Side-chain choices in a minibinder for a DUF1858 protein

The starting design is a helical minibinder of 73 residues, set against a DUF1858 domain-containing protein from Bacillota. All structures and shifts in binding described here are computed, not measured.

Target sequence: MHKKIDLDDSVYKLCTLHPELKAVMKDAGFQNITKPGMLETAGRIMTIPKGARMMQIEWNHVLDILKAHGFDPVWKGEKQ

Starting design: SPVIFTDEELDFLQDVIDGIDREVEETGKITDNESRAALSRRIKKKYIRHLRELMGPGAAGLIDKVERVVEAQ

The predicted pose of the binder on its target:
Amino acid sequence: MHKKIDLDDSVYKLCTLHPELKAVMKDAGFQNITKPGMLETAGRIMTIPKGARMMQIEWNHVLDILKAHGFDPVWKGEKQ
Amino acid sequence: SPVIFTDEELDFLQDVIDGIDREVEETGKITDNESRAALSRRIKKKYIRHLRELMGPGAAGLIDKVERVVEAQ
């Protein structure tokens, strides 16, 4: 069973809902996500797909890491 | 050199500006310790530093472009 995460939500919201996701996001390439204040500033602006595109990280790499750690990334209302 | 943004990068830039402006406004309501201009400059620098730290070297080019626009305000 995987935890669903809505890819339209901010990194801040996702990491608030799933505190363990911070470490997974760091592994996926979101460096320093654990530093104090980072989620409340940059994290509110960022989504996982936006961050991956802008950091030039292959999307399948991000998906593989998320799935390997028990997450099920979904788009709100569009993709099952 | 010219600063060129894709459509996605322009949307990101607008999100950054909106986040900065919101925090300047909220912080200005709570404190009266510095001019609004000084507060704005400090919050801009914080957001740029945090974005650069979070997104890493792969986004350095984008963050450099965002910094140039934000700091010119």
């Amino acid at each position: 069973m995987h935890k669903k995460i809505d890819l339209d939500d901010s990194v801040y919201k996702l990491c608030t809902l799933h505190p363990e996701l911070k470490a997974v996001m760091k592994d996926a390439g979101f460096q320093n996500i654990t530093k104090p204040g980072m989620l409340e500033t940059a994290g509110r602006i960022m989504t996982i797909p936006k961050g991956a595109r802008m950091m030039q990280i292959e999307w399948n790499h991000v998906l593989d890491i998320l799935k390997a750690h028990g997450f099920d990334p979904v788009w709100k209302g569009e993709k099952q | 050199s010219p600063v060129i943004f894709t459509d996605e990068e322009l949307d990101f830039l607008q999100d950054v500006i909106d986040g900065i402006d919101r925090e300047v406004e909220e912080t200005g309501k709570i404190t009266d310790n510095e001019s609004r201009a000084a507060l704005s400059r400090r919050i801009k620098k914080k957001y740029i530093r945090h974005l650069r730290e979070l997104m890493g070297p792969g986004a350095a080019g984008l963050i450099d472009k965002v910094e140039r626009v934000v700091e010119a305000q």

The binder's second helix lays Y47, H50, L51, L54 and M55 across a largely nonpolar target surface that includes I33, M38, T41, A42, I45 and M46. From the first helix, F12 and V16 rest on target I45, while E8 and D15 form salt bridges with target R53 and K50, respectively. The third helix brings L62 against target M54.

Each round makes one change to the reference, meaning the best design so far. Residues belong to the binder unless marked as the target's.

Problem 1. Imagine a binder that differs from the starting design only by V16M. How would its predicted affinity compare?

Solution. V16M gives lower predicted affinity, so the start remains the reference. Both side chains lie against target I45, but with methionine, R22 ends up near the equally positive target R44. The longer, more flexible chain may fit less neatly than compact valine.

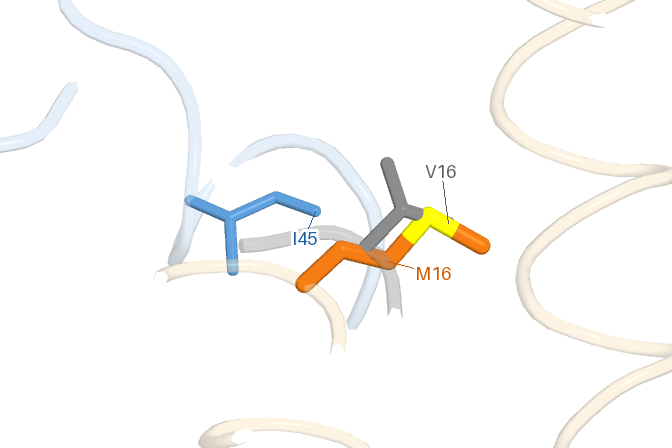
V16M beside target I45, with the old side chain in gray, the new one in orange and the target in blue. The close-ups each come from a single predicted structure, whose polar contacts are dashed; the text goes by what most predictions agree on, which may be fewer bonds.

Problem 2. Is it true that G58F would leave predicted binding unaffected?

Solution. No, binding is predicted to rise, and G58F joins the reference. Glycine, in the third helix, only grazes target M54 and Q56, whereas phenylalanine settles against target M55 and Q56. Elsewhere, L51, E53 and L54 gain contact with target I45, K35 and M46, respectively. Having a side chain here probably helps seat the binder.

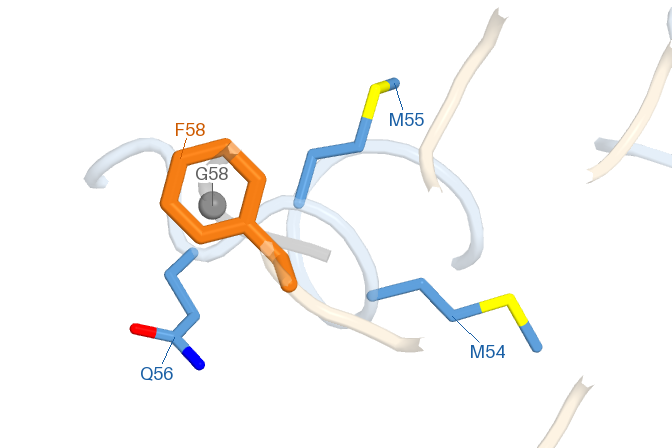
G58F with target M54, M55 and Q56.

Problem 3. Does E53W make the modelled association less stable?

Solution. Yes, the modelled association becomes far less stable, and E53W is dropped. E53, in the second helix, makes a backbone hydrogen bond with target N32 and a salt bridge with target K35, both in a loop. With tryptophan, the binder cannot be placed reliably. A bulky, neutral ring may suit this polar edge poorly.

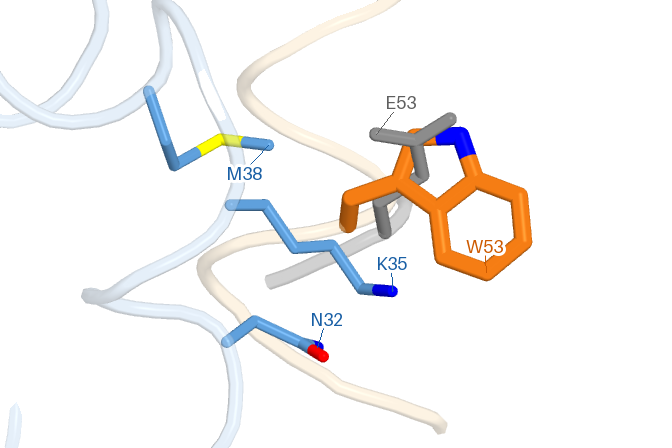
E53W with target N32, K35 and M38.

Problem 4. Suppose E23R is the only difference from the reference. How would predicted affinity compare?

Solution. Predicted affinity is roughly unchanged, so E23R is not kept. The glutamate, in the first helix, hardly reaches target T41. Arginine brings a positive charge near target R44, and L54 loses contact with target M46, but together these seem to cost little.

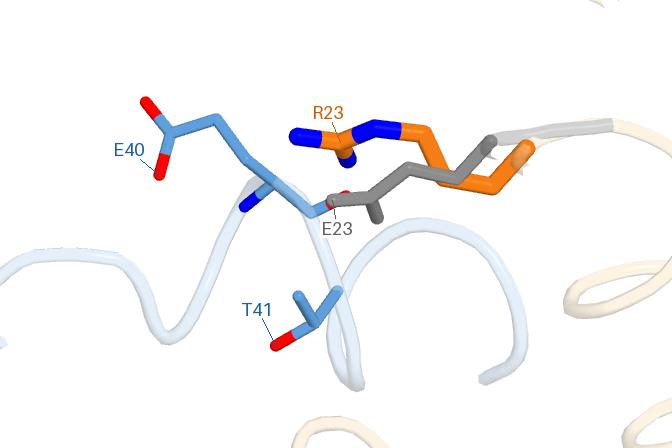
E23R with target E40 and T41.

Problem 5. Would L54Y leave computed binding as it is?

Solution. No, computed binding drops sharply with L54Y, and leucine stays. Leucine sits among target N32, I33, M38 and M46. Tyrosine keeps these neighbours and adds target A42, but the binder's M55 and F58 both part from target M55. Either the ring's bulk or its polar hydroxyl could be responsible, and this round alone cannot separate them.

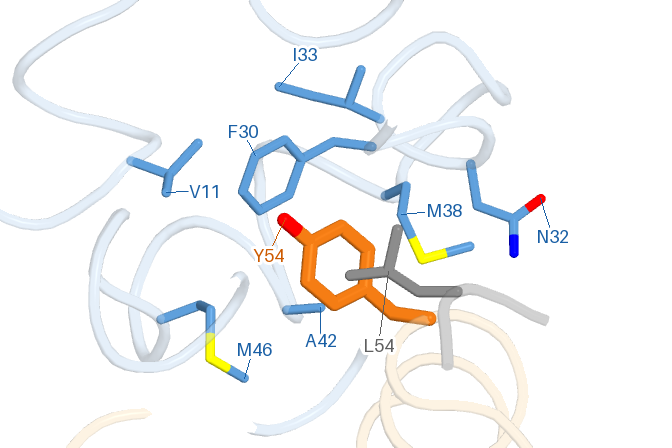
L54Y with target V11, F30, N32, I33, M38, A42 and M46.

Problem 6. Does E53G destabilize the predicted complex?

Solution. Yes, the complex is predicted to be much less stable, and E53G is set aside. Glycine has no side chain to offer target K35, and no dependable binding arrangement emerges. It also tends to loosen helices. With both a large and a tiny replacement faring badly, glutamate may supply a useful mix of reach, polarity and helix support.

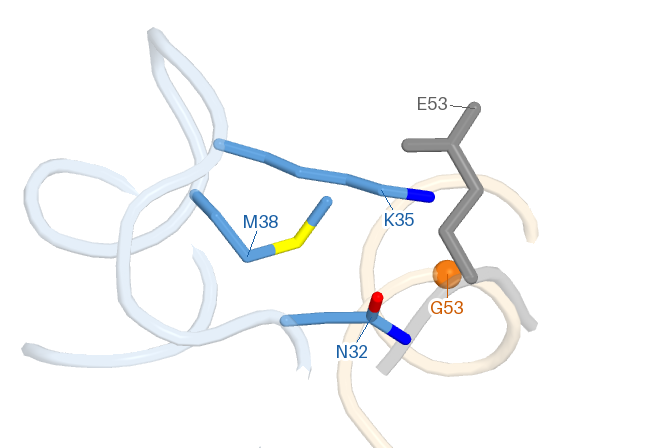
E53G with target N32, K35 and M38.

Problem 7. Picture the reference with Y47F alone. Where would its predicted affinity stand?

Solution. Y47F puts predicted affinity far below the reference and is not kept. Either ring rests on target T41, yet with phenylalanine the binder shifts, E53 no longer lies against target K35, and binder M55 leaves target M55. Only the hydroxyl is removed, so it appears to help position the binder, although the contacts identify no hydrogen-bond partner for it.

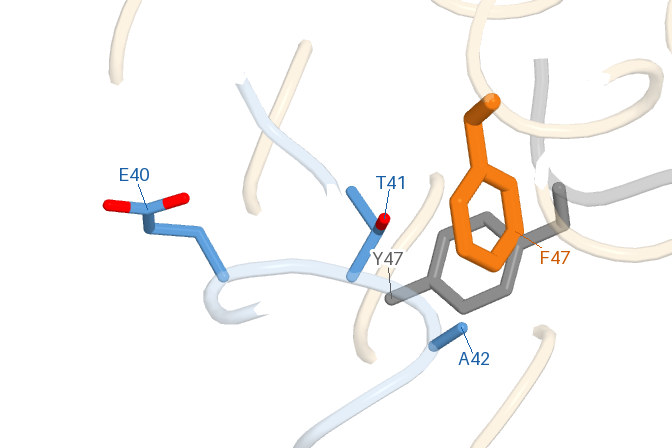
Y47F with target E40, T41 and A42.

Problem 8. Is it true that Y47H would make no difference to predicted binding?

Solution. No, Y47H lowers predicted binding, and tyrosine stays. Histidine still meets target T41, but D15 loses its salt bridge to target K50, and L54 trades target M46 for target A42. A ring with polar atoms may replace tyrosine in part, which would fit a milder loss than with phenylalanine.

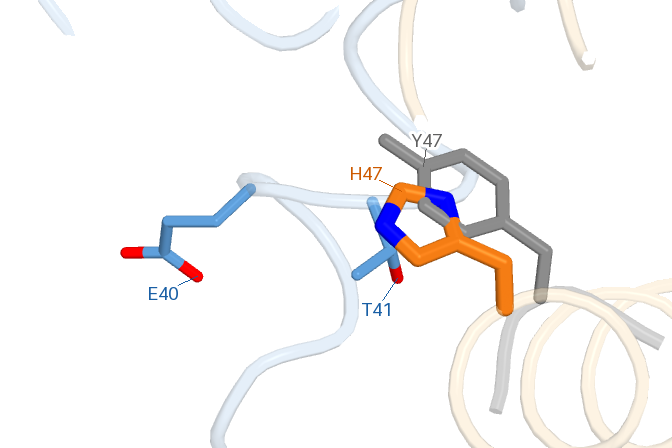
Y47H with target E40 and T41.

Problem 9. Does L54F make the computed association less stable?

Solution. No, the computed association becomes more stable, and L54F is carried forward alongside G58F. Phenylalanine keeps target I33, M38 and M46, leaves target N32, and reaches target F30 and A42. E8, F12 and Y47 gain packing against target M54, M46 and I45, respectively, although L51 parts from target I45 and E53 loses its salt bridge to target K35. This greasy pocket evidently has room for a ring, which suggests that tyrosine's trouble is its hydroxyl.

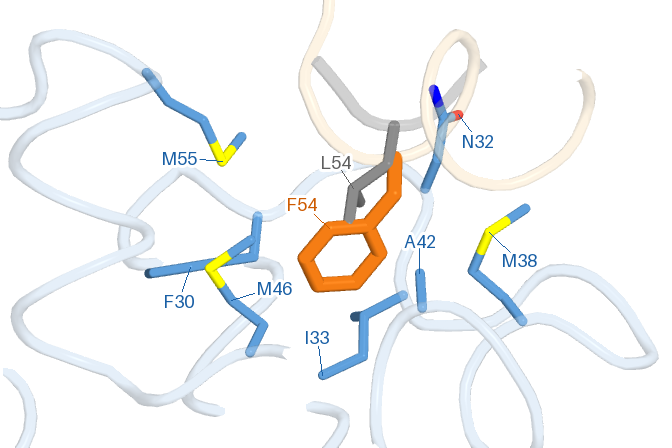
L54F with target F30, N32, I33, M38, A42, M46 and M55.

Problem 10. Imagine this reference altered only by Y47S. How would its expected affinity compare?

Solution. Expected affinity is much lower, so Y47S is discarded. Tyrosine now spans target T41 and I45, while the serine variant has no trustworthy placement. Serine offers a hydroxyl too, but presumably lacks the reach and packing surface of the ring.

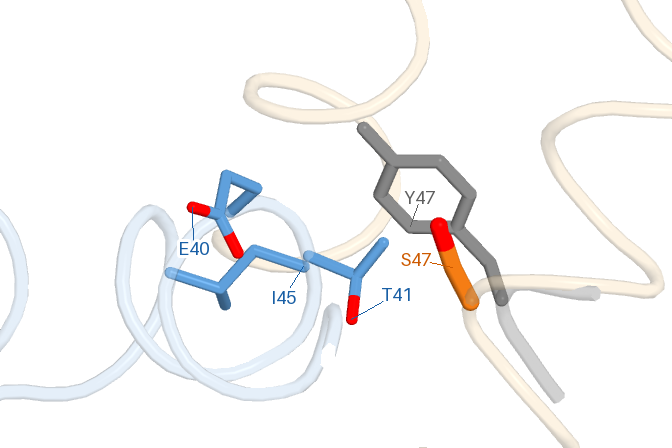
Y47S with target E40, T41 and I45.

Problem 11. Would predicted binding be unaffected by L51V?

Solution. No, predicted binding falls steeply with L51V, and the reference stands. Leucine presses on target A42, whereas the shorter valine only brushes target I45. Y47, F54 and F58 lose target I45, F30 and Q56, respectively. A new hydrogen bond from H50 to the backbone of target G37, and contact between F58 and target M54, do not compensate. Leucine's length probably keeps its neighbours seated.

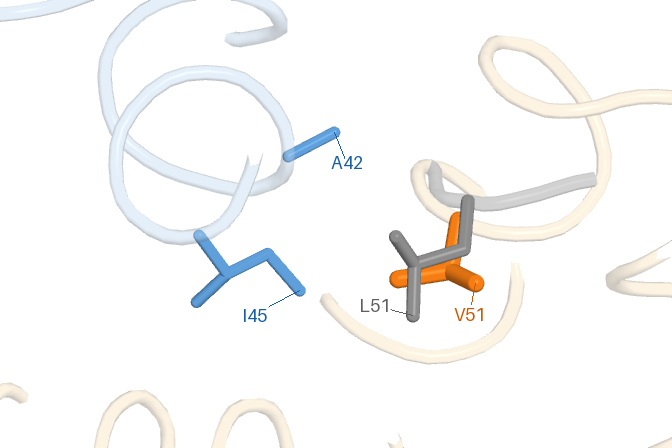
L51V with target A42 and I45.

Problem 12. Does K46H reduce the stability of the modelled complex?

Solution. Yes, the modelled complex is less stable with K46H, so lysine stays. Both residues only skim target T41 from the second helix. L51 gains contact with target I45 as Y47 loses it, a small exchange that does not clearly explain the result.

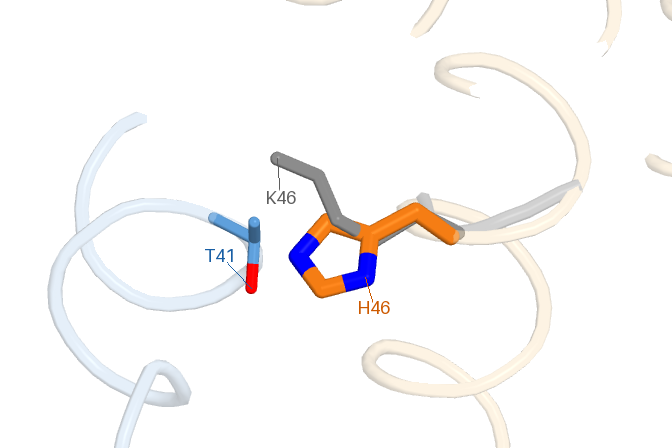
K46H with target T41.

Problem 13. Take a binder that differs from the reference only by Y47Q. How would its predicted affinity compare?

Solution. Y47Q gives far lower predicted affinity and is dropped. Where tyrosine covers target T41 and I45, glutamine leaves the binder's position uncertain. Together, the replacements suggest that this site favors a ring and a polar group in the same side chain.

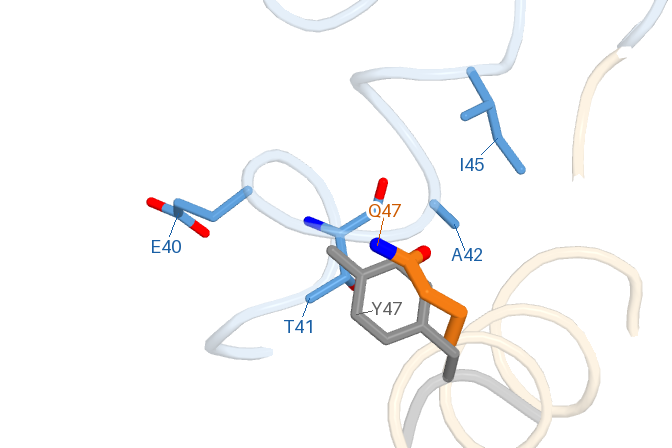
Y47Q with target E40, T41, A42 and I45.

Problem 14. Is it true that G19R would leave computed binding unaffected?

Solution. No, computed binding rises, and G19R enters the reference. Glycine, in the first helix, makes no lasting contact, while arginine lies along target R44 and I45. L51 regains target I45, and E53 nestles against target N32 and recovers its salt bridge with target K35. Packing by arginine's long chain, perhaps with a steadier helix, seems to outweigh repulsion from target R44.

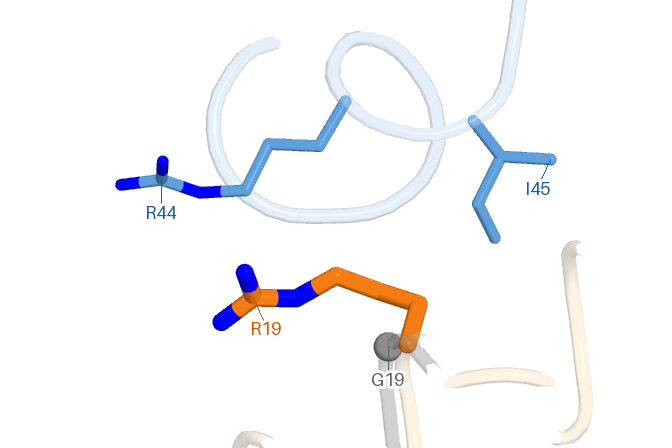
G19R with target R44 and I45.

Problem 15. Does F58K make the predicted association less stable?

Solution. No, predicted stability is about the same with F58K, and phenylalanine stays. Lysine leans on target Q56 as the ring does, so this contact does not appear to need an aromatic residue.

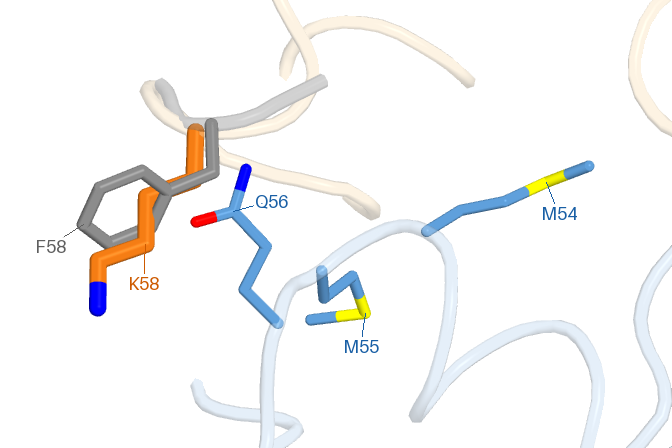
F58K with target M54, M55 and Q56.

Problem 16. Suppose the reference receives only F58L. How would its computed affinity compare?

Solution. F58L gives comparable computed affinity and is not adopted. Leucine also preserves the contact with target Q56, suggesting that a smaller nonpolar side chain is enough.

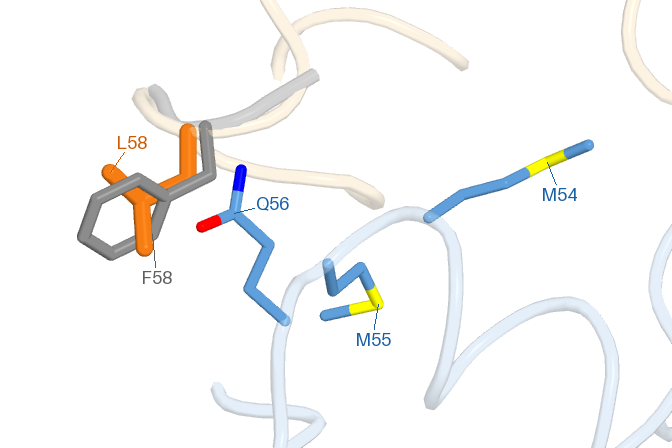
F58L with target M54, M55 and Q56.

Problem 17. Would F58E leave predicted binding where it is?

Solution. Yes, predicted binding is essentially unaffected by F58E, and the reference stands. Glutamate keeps target Q56 and also touches target M55. Since either charge is tolerated, the earlier gain here probably comes from replacing glycine with a substantial side chain, more than from any particular chemistry.

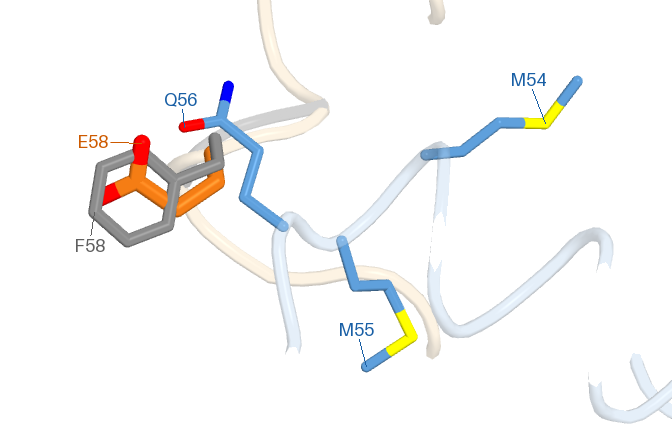
F58E with target M54, M55 and Q56.

The best design of the series carries G19R+L54F+G58F. It is predicted to bind far better than the start, and its interface is modelled with confidence.

Final design: SPVIFTDEELDFLQDVIDRIDREVEETGKITDNESRAALSRRIKKKYIRHLREFMGPFAAGLIDKVERVVEAQ

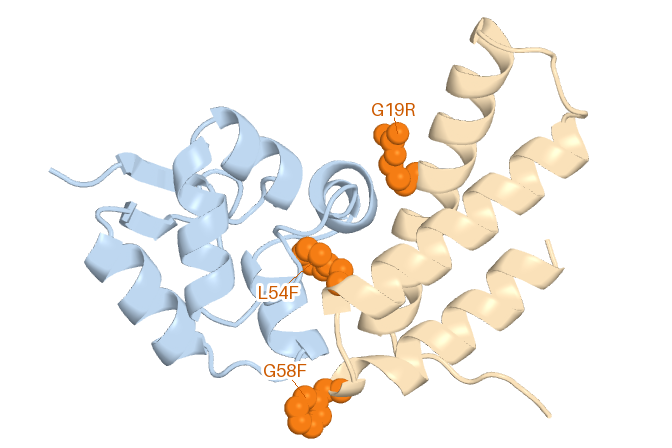
The whole final complex, with the target in pale blue, the binder in pale orange and the side chains that differ from the start as orange spheres.

For this target, the predictions favor an interface carried by the binder's second helix. They call for phenylalanine at 54, in the pocket of target F30, I33, M38, A42 and M46; leucine at 51, against target A42 and I45; tyrosine at 47, across target T41 and I45; and glutamate at 53, beside target N32 and K35. Around that core, they prefer valine at 16 and arginine at 19 on target I45, and lysine at 46. Position 58 accepts aromatic, aliphatic or charged side chains against target Q56. The salt bridges of E8 and D15 and the packing of F12, H50, M55 and L62 remain in the final model, though no round tests them.

The predictions weigh most heavily against adding a hydroxyl to the ring at 54, removing the hydroxyl or ring at 47, shortening 51, and putting glycine or tryptophan at 53. Methionine at 16 and histidine at 46 or 47 carry smaller but clear predicted costs.